Q: What are the two sequences?

A: The target is a plasmid pRiA4b ORF-3 family protein from Clostridium estertheticum: MRFALLCCKVSLRKGTWSKIQLSAHETLHDLHILIQQAFEFDDDHMYPLFMDGKPWSKNEFKCPIDYEGPCSDEVEIGELDLSEKQNSLYIFDYGDRWQFNIEVFEMKNEGND

The starting design is a 70-residue minibinder: NNKEERKKRKKIAKKKAKEIAKEIRKKGIKGKKELLKFMKKKAKEVMEEEGLDYYDDVYRLLYLIRKRLP

A model of the two together, with the target as the first chain:
């Protein structure tokens, strides 16, 4: 792994954001859980993640309900080709469609050694 | 009013998800395709029985059922 910790800024809108830190061995589903906790959601609806930041693109990771893949619980953060300043999109709830921008602002080597 | 309606629909979904997950475990449903087929069938029945919104409420119910399974 090239990094031990990923630091990202997750923004719902201007002025409404949270900074979240993950280890490289945590999954995209773990990231979803941390976002739900940070914004006080109930984790009660489906979500996709688009690592290319393009809404509803073919490059999506799905919540763990359907194994037609790729599912968010089957991919670790360290397996992704992430770069500092990279932006990804997280959409929560297909009805309400809460859209979160995920910006990688730091990648640390702490705890890896 | 809309807040109360959303709260009521979420409460129904949580209750039904618990019941359906227990049924899945009791029946011993295995295989990802068979599980998903059964969950979609049960979700449709709940929507009709409770008069719930088909799209948004279906997705919520399916997700909550899956959370209660291994």
């Amino acid at each position: 792994m090239r990094f031990a910790l990923l630091c990202c800024k997750v923004s719902l809108r201007k002025g409404t954001w949270s900074k979240i830190q993950l280890s490289a061995h945590e999954t995209l589903h773990d990231l979803h859980i941390l976002i739900q906790q940070a914004f006080e959601f109930d984790d009660d609806h489906m979500y996709p993640l688009f690592m290319d930041g393009k809404p509803w693109s073919k490059n999506e990771f799905k919540c763990p309900i359907d194994y037609e893949g790729p599912c968010s619980d089957e991919v670790e953060i360290g397996e992704l080709d992430l770069s500092e300043k990279q932006n990804s999109l997280y959409i929560f709830d297909y009805g309400d469609r809460w859209q979160f921008n995920i910006e990688v602002f730091e990648m640390k080597n702490e705890g890896n050694d | 009013n809309n807040k109360e309606e959303r709260k009521k629909r979420k409460k129904i979904a949580k209750k039904k998800a618990k019941e359906i997950a227990k049924e899945i475990r009791k029946k011993g449903i295995k295989g990802k395709k068979e599980l998903l087929k059964f969950m979609k069938k049960k979700a449709k029945e709940v929507m009709e029985e409770e008069g719930l919104d088909y799209y948004d409420d279906v997705y919520r119910l399916l997700y909550l059922i899956r959370k209660r399974l291994p």

Q: What is the site like?

A: It is mostly acidic loops, spanning target Asp42 to Tyr47, Cys63 to Glu68 and Asp93 to Asp96, with His32 on a nearby helix. The binder meets it mainly through helix 3, helped by helices 1 and 2. All structures and binding effects here are computed, not measured.

Q: What does trial 1, R6M+M39I+Y63K, do?

A: It is predicted to bind worse. Originally, binder Arg6 in helix 1 has no steady contact, Met39 in helix 2 touches target Ile65, and Tyr63 in helix 3 nestles against target Asp43 through Tyr47, hydrogen bonding to His32 and Asp43. The variant has no reliable pose. Losing that ring is a plausible cause, but the mutations are not separated.

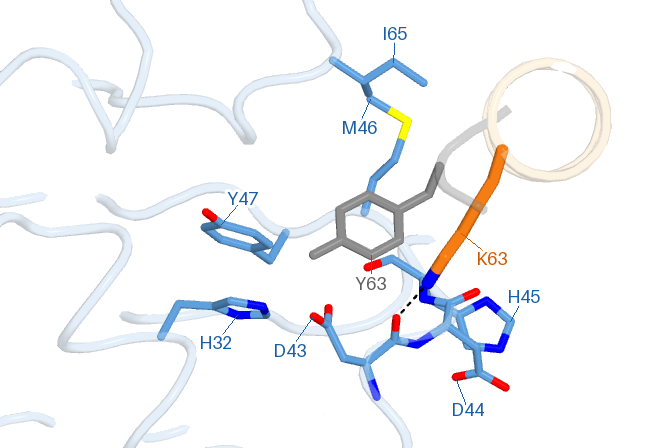
Y63K near target His32, Asp43 to Tyr47 and Ile65, with the old side chain gray, the new one orange and target residues blue. Here and below, any dashes link polar atoms that lie close in one sampled model; the text follows the consensus of the predictions, so the two can differ.

Q: And trial 2, L35R?

A: The predicted effect is positive. Binder Leu35 in helix 2 has no steady partner, whereas arginine forms a salt bridge with target Asp66. Binder Lys33 also pairs with target Glu68, though some packing elsewhere is lost. Positive charge seems to suit this acidic loop, and L35R enters the working design.

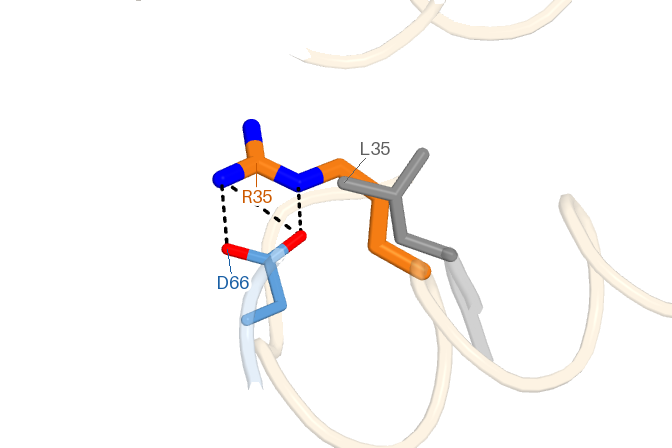
L35R beside target Asp66.

Q: Trial 3 is K10R+L64F. How does it fare?

A: It is predicted to bind far worse. Binder Lys10 in helix 1 forms a salt bridge with target Asp44, which binder Leu64 in helix 3 also touches. With both replaced, the placement becomes uncertain. The charge is preserved, so bulk or shape may matter, at either position.

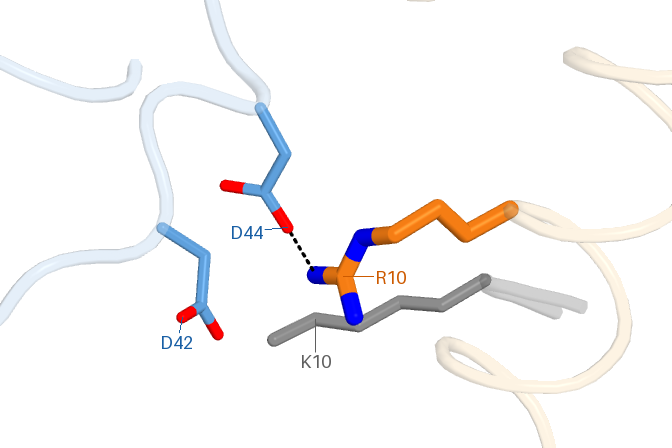
K10R near target Asp42 and Asp44.

Q: What about L36M in trial 4?

A: Predicted binding is about the same. Binder Leu36 in helix 2 rests against target Asp66 and Tyr67, and methionine adds Ile65. Either hydrophobic side chain appears adequate, and leucine stays.

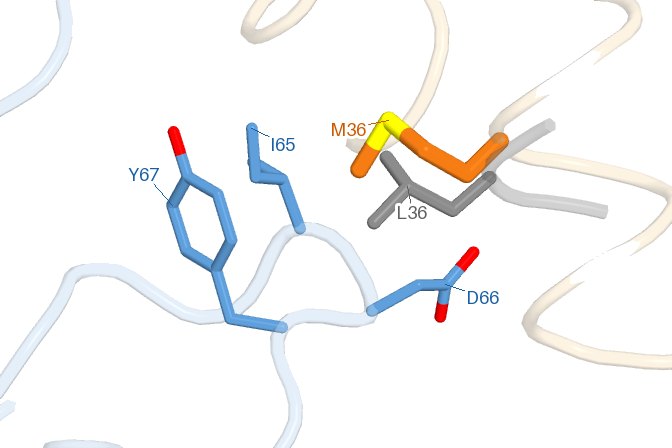
L36M beside target Ile65, Asp66 and Tyr67.

Q: What follows from R60F in trial 5?

A: The predicted effect is strongly negative. Binder Arg60 in helix 3 lies against target His45, and phenylalanine leaves no dependable pose. A rigid, uncharged ring may be a poor substitute beside this acidic loop.

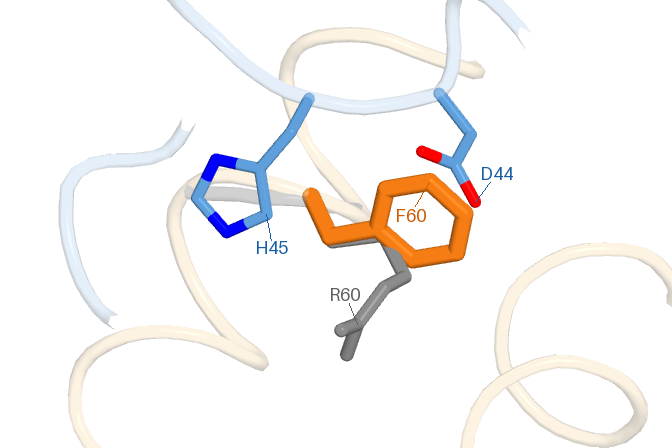
R60F, laid onto the earlier design's pose, near target Asp44 and His45.

Q: And K33Q in trial 6?

A: The predicted effect is neutral. Binder Lys33 in helix 2 trades its salt bridge with target Glu68 for glutamine's hydrogen bond to the same residue. A polar partner seems sufficient, and the working design keeps lysine.

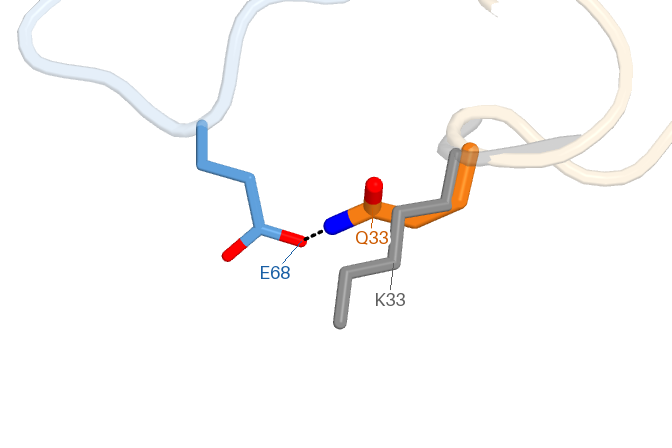
K33Q beside target Glu68.

Q: Trial 7 brings Y54H. What happens?

A: This variant is predicted to bind better. Binder position 54, in the loop before helix 3, has no steady target contact with either side chain. Binder Lys32 gains a hydrogen bond to the backbone of target Tyr67, but the local contacts leave the gain unexplained. Y54H is carried forward.

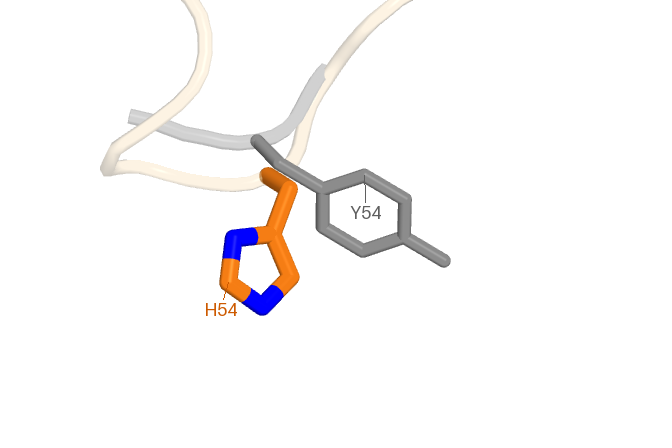
Y54H, with no target residue close enough to be drawn.

Q: How does L62F do in trial 8?

A: It is predicted to bind much worse. Binder Leu62 in helix 3 touches target Ile65, as does phenylalanine. However, binder Lys32 loses its hydrogen bond to target Tyr67, and Lys33 loses target Glu68. The larger ring may displace helix 2.

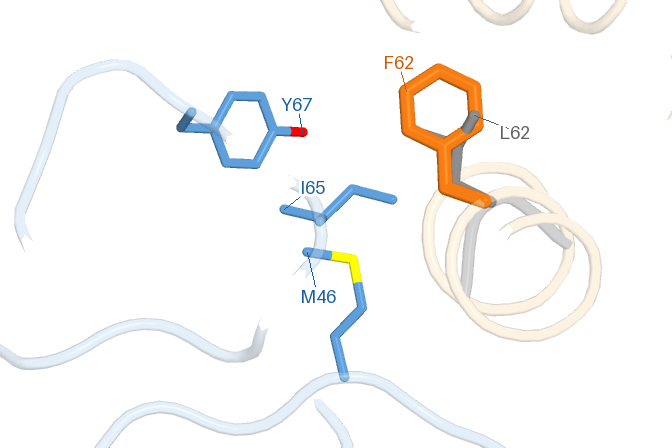
L62F near target Met46, Ile65 and Tyr67.

Q: What does K10Y do in trial 9?

A: Its predicted effect is strongly negative. Tyrosine cannot replace the salt bridge from binder Lys10 to target Asp44, and no convincing pose emerges. Since the variant containing arginine also fared badly, this spot may need lysine's slim shape as well as its charge.

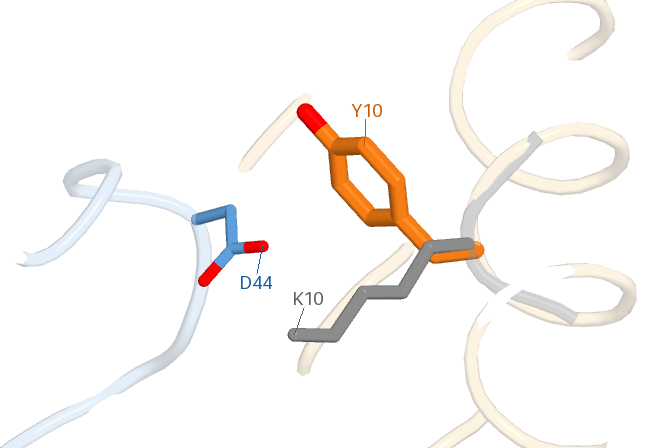
K10Y, laid onto the earlier design's pose, near target Asp44.

Q: And trial 10, R66F?

A: The variant is predicted to bind far worse. Binder Arg66 in helix 3 leans on target Ile65 and forms a salt bridge with Asp66. Phenylalanine touches target Pro64 and Ile65 but cannot pair with the acid, and binder Lys32 loses its salt bridge to target Glu74. Hydrophobic contact apparently does not make up for these charge pairs.

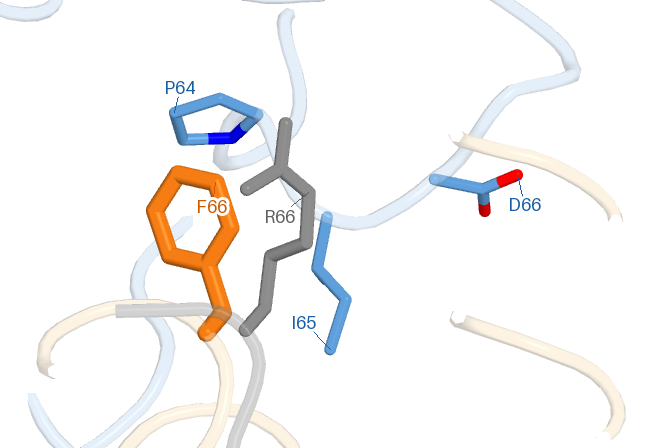
R66F beside target Pro64, Ile65 and Asp66.

Q: What is the outcome of Y63F in trial 11?

A: The predicted effect is heavily negative. Only the hydroxyl of binder Tyr63 is removed, yet the complex no longer has a reliable pose. That group can both donate and accept hydrogen bonds, and its links to target His32 and Asp43 probably anchor the ring.

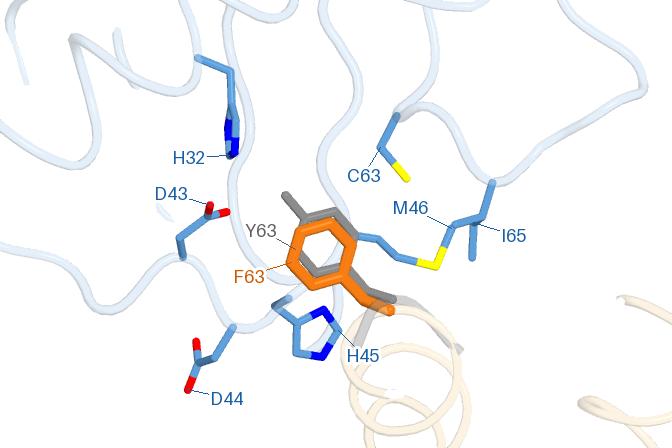
Y63F near target His32, Asp43 to Met46, Cys63 and Ile65.

Q: Trial 12 is R60M. How does it compare?

A: It is predicted to bind much worse. Methionine keeps binder Arg60's contact with target His45, but binder Asp56 loses its backbone hydrogen bond to that histidine and Leu62 leaves target Ile65. New salt bridges from helix 1 do not compensate. A long, flexible side chain alone seems insufficient here.

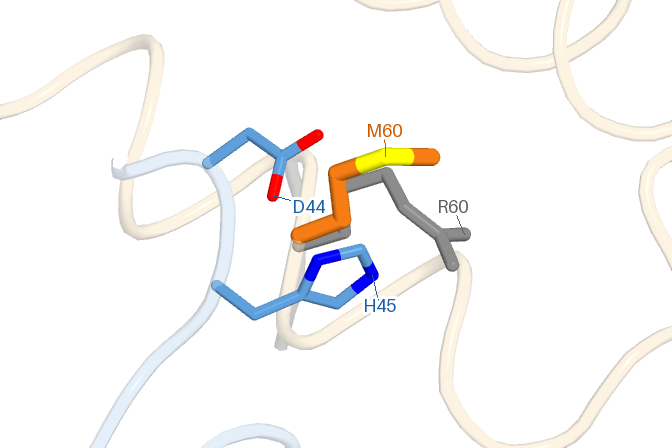
R60M beside target Asp44 and His45.

Q: And R60I in trial 13?

A: The predicted effect is sharply negative. With short, branched isoleucine replacing binder Arg60 against target His45, the binder's position is unresolved. Aromatic, flexible and branched hydrophobic replacements all fare badly, suggesting that arginine's charged tip matters near target Asp44.

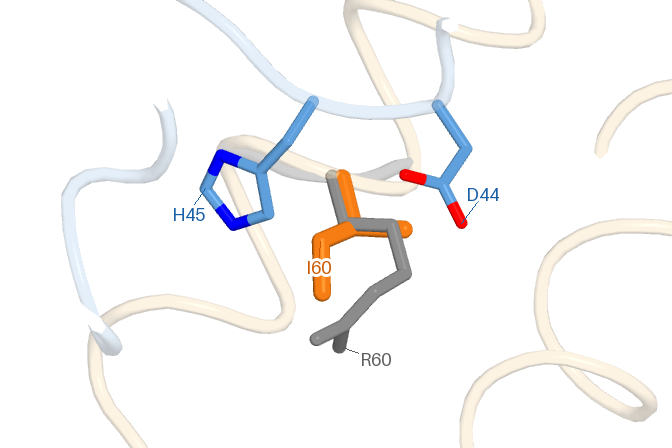
R60I, laid onto the earlier design's pose, near target Asp44 and His45.

Q: What comes of M39R+Y59E in trial 14?

A: The pair is predicted to bind worse. Binder Met39 only grazes the target, while arginine bonds to the target's Ile65 backbone and pairs with Asp66. In helix 3, binder Tyr59 rests on target Met46 and Tyr94. Glutamate keeps Met46 and hydrogen bonds to target Tyr67, but approaches Glu68, which loses its salt bridge with binder Lys33. Repulsion may outweigh the gains, though neither mutation is isolated.

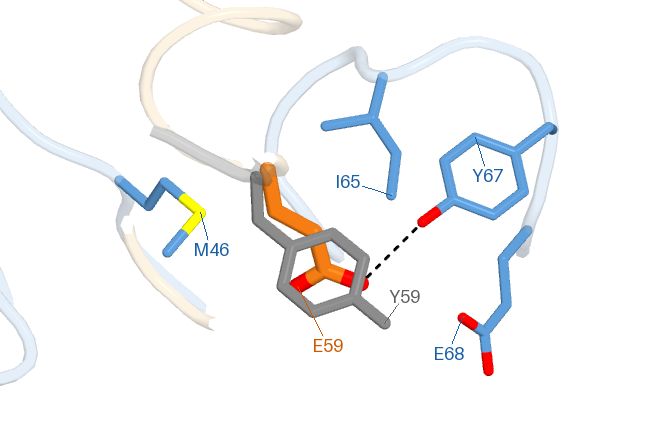
Y59E, with the old binder laid onto the new pose, near target Met46, Ile65, Tyr67 and Glu68.

Q: What comes of D56S+Y59D in trial 15?

A: The pair is predicted to bind far better. In helix 3, binder Asp56 sits near the like charge of target Asp93, whereas serine hydrogen bonds to Asp93 and Asp96. Binder Asp59 replaces tyrosine's packing on Tyr94 with hydrogen bonds to target His45 and the backbones of Met46 and Tyr94, although it too lies near Asp93. Shorter than glutamate, it may fit this polar niche more closely. Credit cannot be divided, and both mutations join the working design.

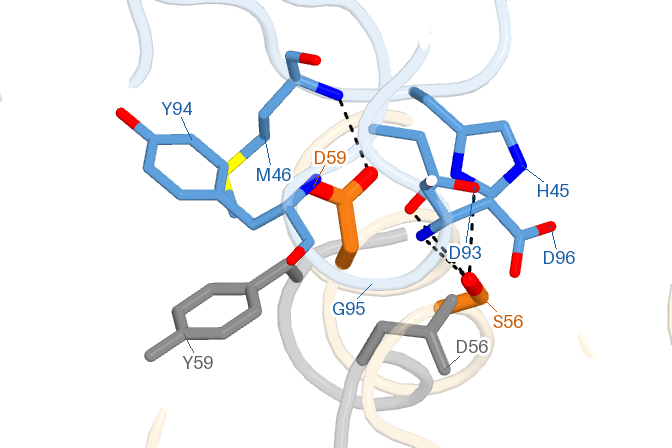
D56S+Y59D among target His45, Met46 and Asp93 to Asp96.

Q: How about trial 16, R60K+R66S+K67Q?

A: The predicted effect is strongly negative. All three lie in helix 3. Binder Lys60 preserves the salt bridge that arginine now makes with target Asp44. Binder Ser66 loses the bonds to target Asp66 and the Pro64 backbone, and Gln67 only brushes target Asp43, where lysine made a salt bridge and a hydrogen bond. Those losses are the likelier explanation, but no single mutation can be blamed.

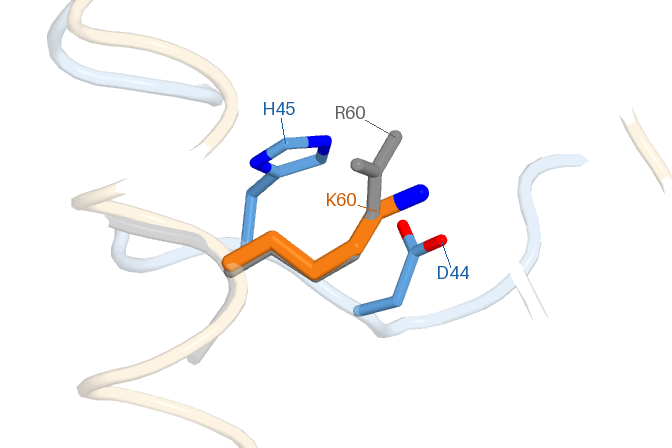
R60K beside target Asp44 and His45.

Q: And R6K+K14R+V58Y in trial 17?

A: This combination is predicted to bind better. Binder positions 6 and 14 in helix 1 and 58 in helix 3 have no steady target contact before or after. Binder Ser56 gains a backbone hydrogen bond to target His45, so the effect may be indirect, but its source is unclear. All three are carried forward.

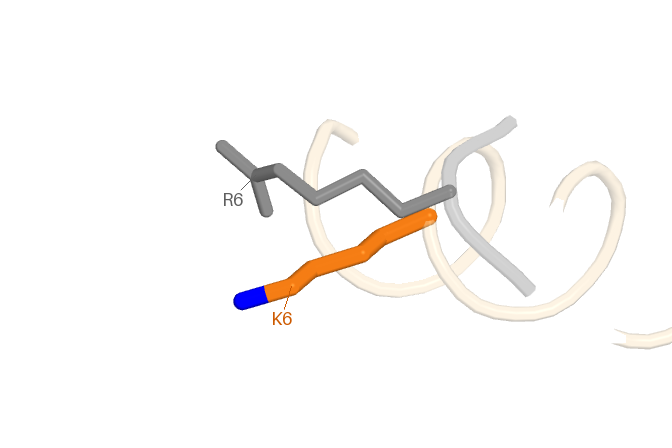
R6K, with no target residue close enough to be drawn.

Q: What does H54Q+Y63L do in trial 18?

A: It is predicted to bind much worse. Binder His54 by now touches target Gly95, a contact glutamine loses. Binder Leu63 reaches only target Asp44 and His45, without tyrosine's hydrogen bonds. That fits the result with Y63F, although H54Q may contribute.

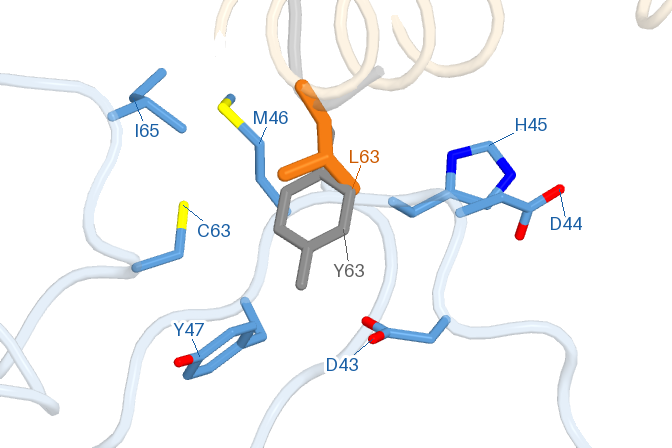
Y63L near target Asp43 to Tyr47, Cys63 and Ile65.

Q: And Y63Q in trial 19?

A: The predicted effect is large and negative. Binder Gln63 still hydrogen bonds to target Asp43 and touches Asp44 and His45, but misses His32, Met46, Tyr47 and Cys63. Binder Arg35 also loses its salt bridge to target Asp66. The position seems to need ring and hydroxyl together.

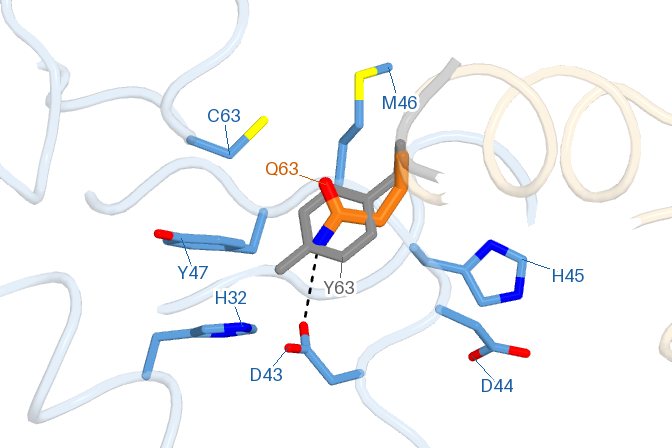
Y63Q near target His32, Asp43 to Tyr47 and Cys63.

Q: Which design is best overall?

A: The one from trial 17, carrying R6K+K14R+L35R+Y54H+D56S+V58Y+Y59D. It has a confidently modelled interface and is predicted to bind far better than the starting design.

Its sequence is: NNKEEKKKRKKIARKKAKEIAKEIRKKGIKGKKERLKFMKKKAKEVMEEEGLDHYSDYDRLLYLIRKRLP

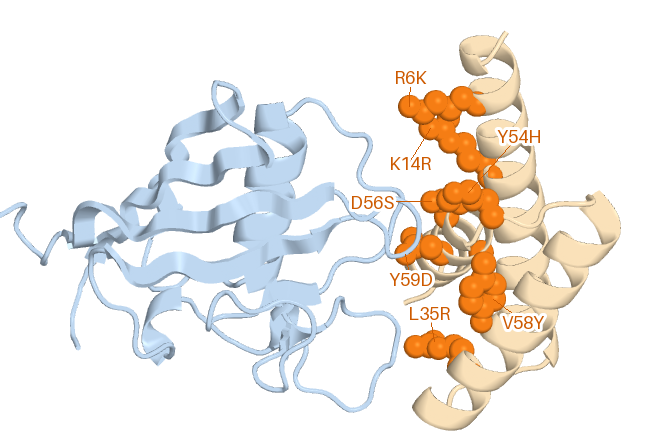
The final complex, with the target pale blue, the binder pale orange and side chains that differ from the start as orange spheres.

Q: What does this target want from a binder?

A: The predictions favor an interface centered on binder Tyr63, with its ring against the target's Asp43 to Tyr47 loop and its hydroxyl bonded to His32 and Asp43. Around it they favor positive side chains facing target acids: binder Lys10 toward Asp42 or Asp44, Arg60 toward Asp44, Lys67 toward Asp43, and Arg35 and Arg66 toward Asp66. Near target His45 and Asp93 to Asp96, they favor the short, hydrogen-bonding pair of binder Ser56 and Asp59.

Binder Leu62 suits the patch at target Met46 and Ile65, while binder position 36 tolerates methionine and 33 tolerates glutamine. His54 and the combination of Lys6, Arg14 and Tyr58 are favored for reasons the contacts leave open. The predictions argue against replacing binder Tyr63, putting a ring at 62, or exchanging the positive charges at 10, 60 and 66 for hydrophobic or aromatic side chains.